Biochemist: A lone histidine sits on a loop among the tyrosines and lysines of this site, which belongs to a bacterial DUF6883 domain-containing protein.

The target is: MKLPYANAAIIPPEKVKDYLLSTIHPIGRYKAAFFRSYGYEQDNWRTLARDIRALLSLDANETTFVQQSSFGEKYTVTGQIIGPNGRGFGLTTVWIILSGEYAPRLVTAYPED

The starting 76-residue minibinder is: DPVRRAVRRLIRRSYPRLRRELARLGLSDRVLEVAAVVLIDGDARTLTWRLLAAIEVLAVEDGYDDPVDYLGQFVQ

Co-folded model of the target and the binder:
């Protein structure tokens, strides 16, 4: 299955720049360390955002419905990414489509082994 | 480490809810046992990615844009 409304997906710039790629964020720094090992950097955060969005369009990705709740619907999208340093890795991205909205919003991302 | 303390308190206070979220993400009870050991003797940097993802989901569901603000409720 594909992520519903994938073309309208919202990847908040602050989520990528100030959380996923932040080396000083109390929690996000662990994610930043992972992404940096594949060549992503905070000052070029748009590269990671582009690669996450591209993941949603791949026919080879795995999209899984997780739950429907009063807040909305949760999905994961898992697939392979080639980082800026040329190395490949598996990534799981977590999305929510809030009730009454027609756009998935990125919650987080983590390595998939 | 304030992050480690906050996670420990979250697990203690919200164990059934956290367990359900981990199960929904395909994680076993074994991951919860590892998380409990990490909270007792470990560093926050050794948390599994999936445990952290469950916390991030809980934060969003509870209306927090940033999980550090969510965890701040459990530091005290």

Structural biologist: All the structures and outcomes we discuss are computed predictions, with no experiment behind them. Each design changes the parent, meaning the best binder so far.

Biochemist: How should a design with R24A, W49F, R50W and E56F rank against the starting binder?

Structural biologist: Far below it in predicted binding. In the parent's third helix, W49 lies against target Y30, K31 and Y110, R50 pairs with target E112, and E56 bonds to target Y19, T108 and K31. R24, in helix 1, hydrogen-bonds to target Q67. Removing so many polar links probably hurts, but the design has no reliable pose to inspect.

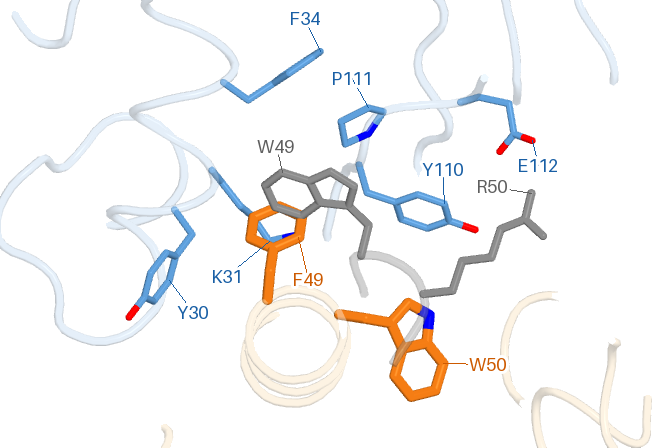
W49F and R50W overlaid on the parent's pose, with old side chains gray, new ones orange, and target residues, including Y30, Y110 and E112, blue. In every panel, a dashed line is a polar contact in that particular model; a bond that most other predictions lack is treated as absent in the text.

Biochemist: In what direction, if any, would V3L, R24K, E61F and P67Y move binding?

Structural biologist: Sharply downward, the prediction says. Phenylalanine cannot keep E61's salt bridge to target K74, and tyrosine may crowd the place where P67 meets target Y19 and I27. The new placement is uncertain, so both are inferences.

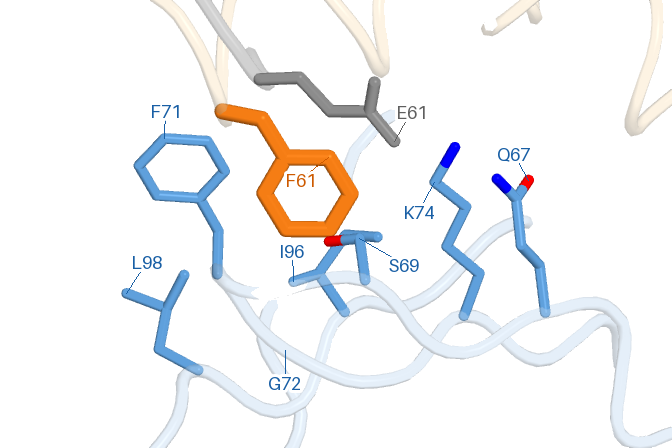
E61F with target S69, F71 and K74.

Biochemist: Might R45Q, W49F, D65E and P67T make it bind more poorly?

Structural biologist: Yes, poorer binding is expected. The parent's R45 and W49 both lean on target Y30, and smaller replacements may cover that ring less well. No dependable pose emerges to check this.

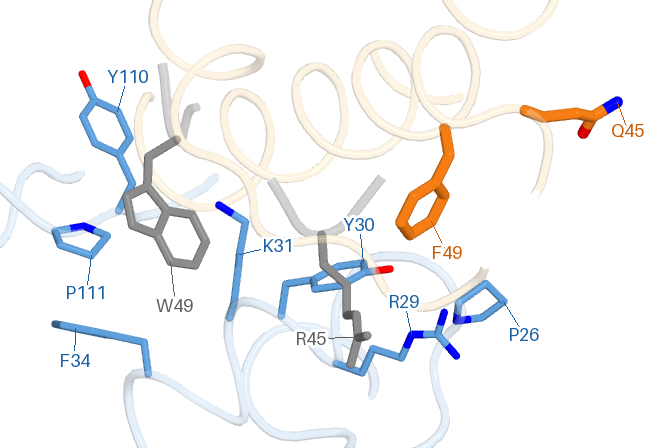
W49F and R45Q on the parent's pose, with target Y30, K31 and Y110.

Biochemist: Where does a design with V3P, L25R, A36K and V60A rank?

Structural biologist: Above the parent in predicted binding, so it takes over. Binder position 3 moves from target P26 and I27 to Y30, while the smaller A60 still reaches target V107. R25 grazes target F71, and K36 has no steady partner. The backbone of binder D65 gains a hydrogen bond to target K15, although E61 loses its salt bridge. No single change can take the credit.

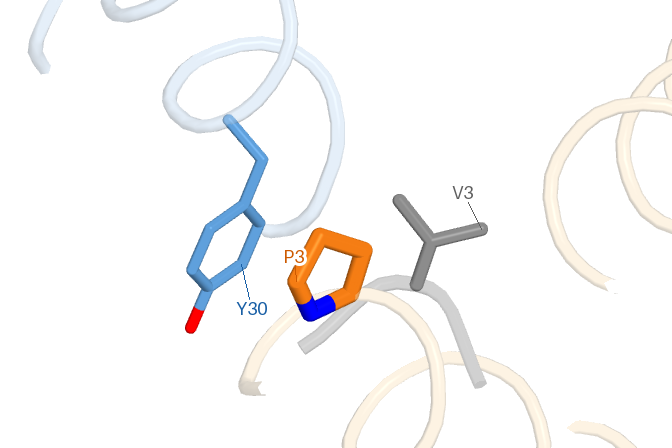
V3P with target Y30, the old binder overlaid on the new pose.

Biochemist: Which way, if any, would P3V, R30L and D62E move binding?

Structural biologist: Downward, by prediction. Restoring valine gives up the contact with target Y30, and L30 loses the arginine's faint touch on target Q67 and S69. E62 now rests on target F71 and E61 bonds to target S69, apparently without compensating.

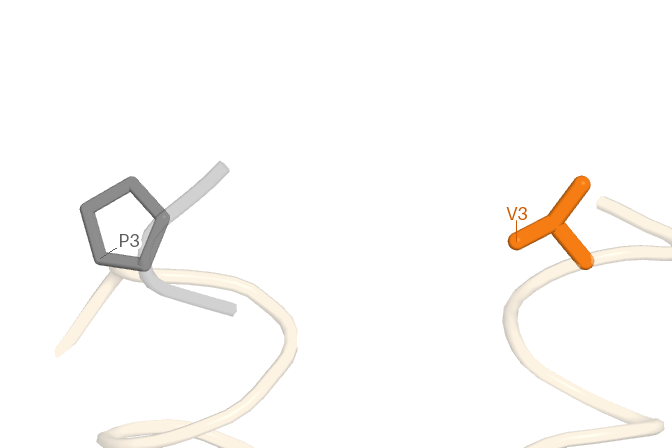
P3V, the old binder overlaid on the new pose.

Biochemist: Might A53I, E56L, E61W and D66T weaken binding?

Structural biologist: Yes, much poorer binding is expected. Leucine cannot reproduce E56's hydrogen bonds or its pairing with target K31. Isoleucine may also crowd target Y110, and threonine may disturb D66's bond to target H25, though the pose is unresolved.

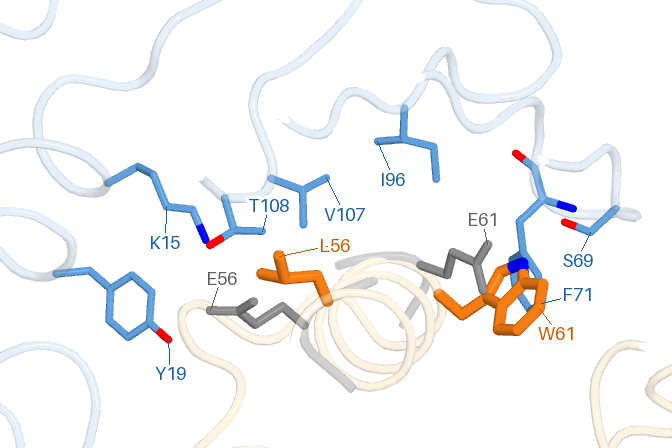
E61W and E56L on the parent's pose, with target Y19, F71 and T108.

Biochemist: How about the ranking with L52F, E56L and D65P?

Structural biologist: Far below the parent, as modelled, with no trustworthy placement. The E56 carboxylate disappears again. Phenylalanine adds bulk where L52 meets target I27, and proline constrains the loop whose backbone bonds to target K15. Any of these could contribute.

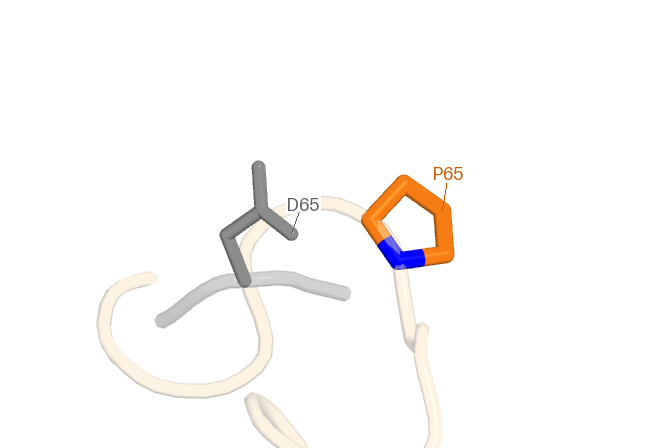
D65P overlaid on the parent's pose.

Biochemist: Where would V31P, D43L and D62E take binding?

Structural biologist: Upward in the prediction, making this the parent. Neither P31 nor L43 steadily contacts the target, and E62 only brushes target F71. However, the pose shifts: in helix 2, V37 and D41 meet target P26, and I40 meets target I27. P3 leaves target Y30, and D65 loses its backbone bond. The benefit may therefore be indirect.

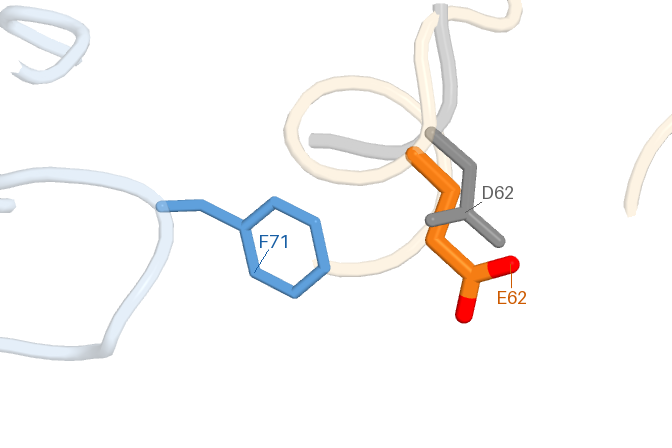
D62E with target F71.

Biochemist: Should we expect poorer binding from V37M, R50K and P67W?

Structural biologist: Yes, far poorer binding is predicted, and the pose is uncertain. Compact P67 starts helix 4 against target Y19 and I27, where tryptophan may not fit. The other changes could disturb contacts with target P26 and E112.

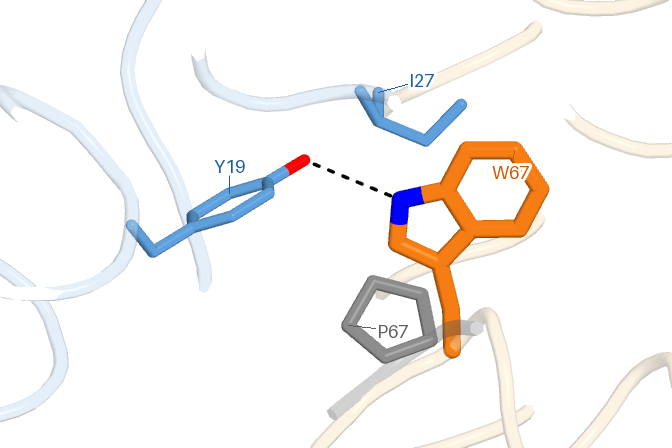
P67W with target Y19 and I27.

Biochemist: How does a design with R45Y, D66L and L71W compare?

Structural biologist: Its predicted binding falls far below the parent's. Y45 keeps target Y30 and W71 reaches target P26, but L66 trades a hydrogen bond with target H25 for contact with I27. The binder shifts, and V37, I40 and D41 lose their recent packing. Added hydrophobic bulk seems a poor substitute.

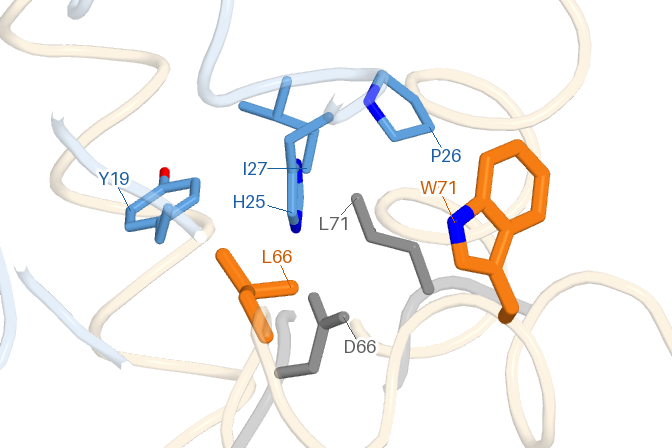
D66L and L71W with target H25, P26 and I27.

Biochemist: In what direction would V37F, E56I and E61H send binding?

Structural biologist: Steeply downward, as computed. Isoleucine cannot serve E56's polar partners, and histidine replaces a glutamate that bonds to target S69. Without a credible pose, I cannot separate these from crowding by F37 at target P26.

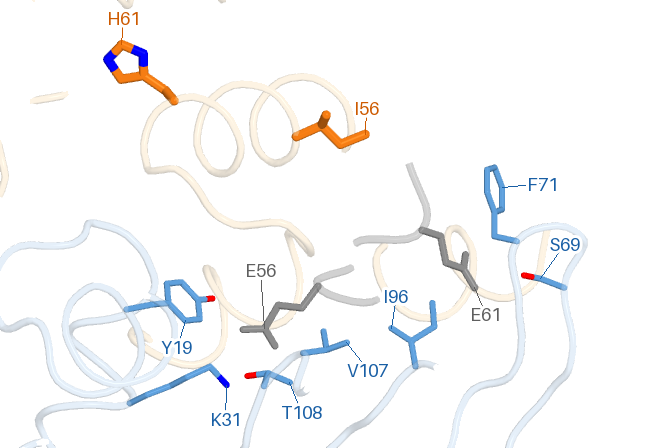
E56I and E61H on the parent's pose, with target Y19, K31, S69 and F71.

Biochemist: Might V38A, I40A and G42F bind more poorly?

Structural biologist: No, much better binding is predicted, and this becomes the parent. All three lie in helix 2. A40 touches both target P26 and I27, where isoleucine met only I27, so a small side chain may let the helix settle closer. A38 and F42 make no steady target contact. Elsewhere, binder D1 gains target V66 and a salt bridge to K74, and E62 settles against target F71.

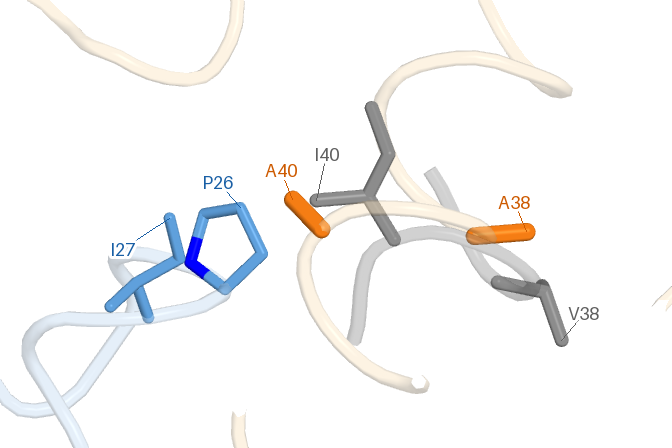
I40A and V38A with target P26 and I27.

Biochemist: Where would P3S, A40L, D41M and E61D rank?

Structural biologist: Far below the parent in modelled binding. L40 loses target P26, and methionine forfeits D41's salt bridge to target R29 and hydrogen bond to Y30. D61 keeps target S69 and pairs with K74, but binder D1 loses its contacts. S3 has no steady partner.

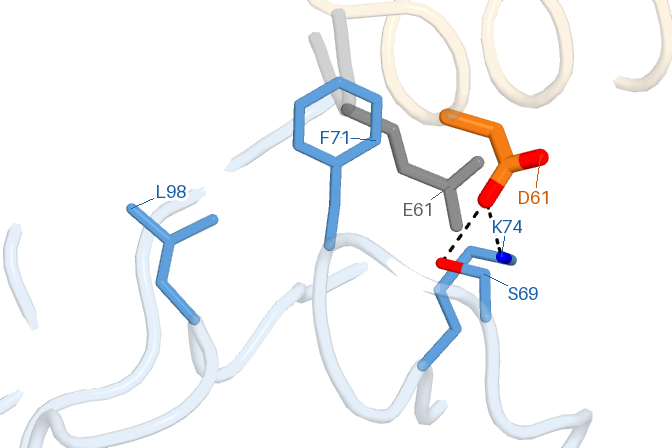
E61D with target S69, F71 and K74.

Biochemist: Which way would D41L, V57H and D66N shift binding?

Structural biologist: Strongly downward, according to the prediction. H57 still lies against target K74, but L41 exchanges its polar links for contact with target P26, and N66 only skims target H25. Losing the two carboxylates is a plausible cause.

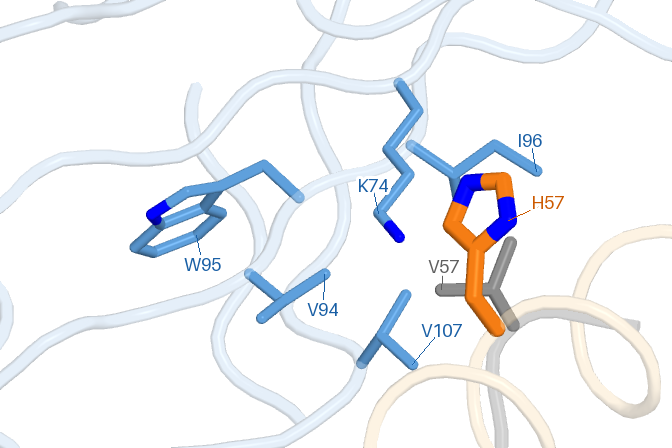
V57H with target K74, V94 and I96.

Biochemist: Could R45Y, A53Q, E61W and E62F reduce binding?

Structural biologist: Yes, a large drop is expected. Both glutamates already touch target F71, so two aromatic rings might crowd it while sacrificing E61's bond to target S69. Glutamine may be too long against target Y110. No firm pose supports a choice among these.

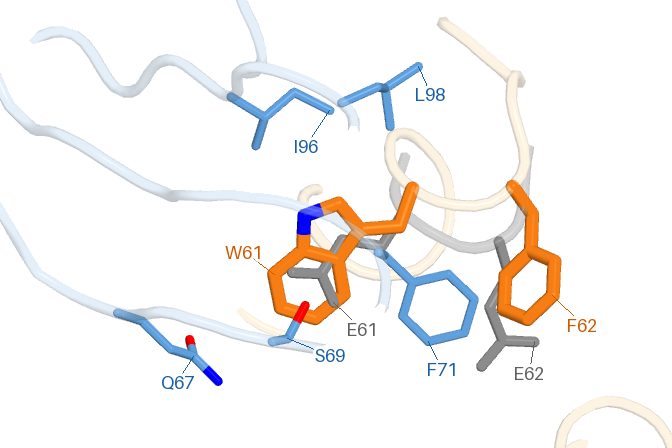
E61W and E62F with target S69, F71 and I96.

Biochemist: How should R25F, A38V, A40I and L51Q rank?

Structural biologist: Far below the parent in predicted binding. Two helix 2 alanines revert, binder positions 37 and 40 lose target P26, and D1 disengages. That fits a preference for small residues here, although F25 and Q51, which lack steady target contacts, could affect the fold.

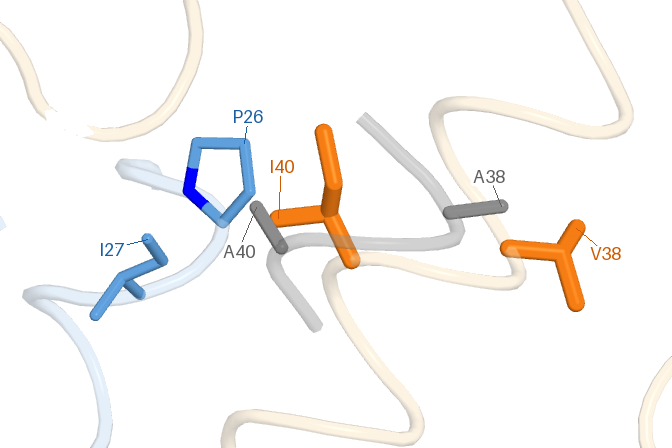
A40I and A38V with target P26 and I27.

Biochemist: Which design is best overall?

Structural biologist: The one carrying V3P, L25R, V31P, A36K, V38A, I40A, G42F, D43L, V60A and D62E, predicted to bind far better than the start.

Its sequence is: DPPRRAVRRLIRRSYPRLRRELARRGLSDRPLEVAKVALADFLARTLTWRLLAAIEVLAAEEGYDDPVDYLGQFVQ

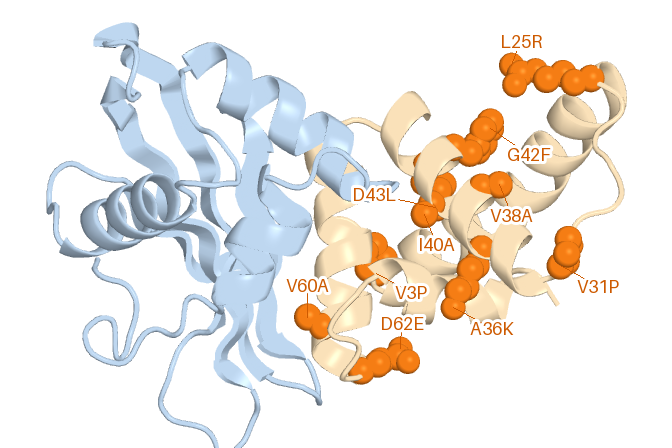
The final complex, with the target pale blue, the binder pale orange and changed side chains as orange spheres.

Biochemist: What does this target want from a binder?

Structural biologist: The predictions favor acidic side chains at its polar spots: E56 for target Y19, T108 and K31, D41 for target R29 and Y30, D66 for target H25, and E61 for target S69. They favor a broad aromatic W49 against target Y30 and Y110, and compact residues nearby: A40 at target P26 and I27, A53 at target Y110, and P67 at target Y19 and I27. They disfavor designs that make those acids hydrophobic or enlarge those compact residues, though the changes come in groups, so each preference remains an inference.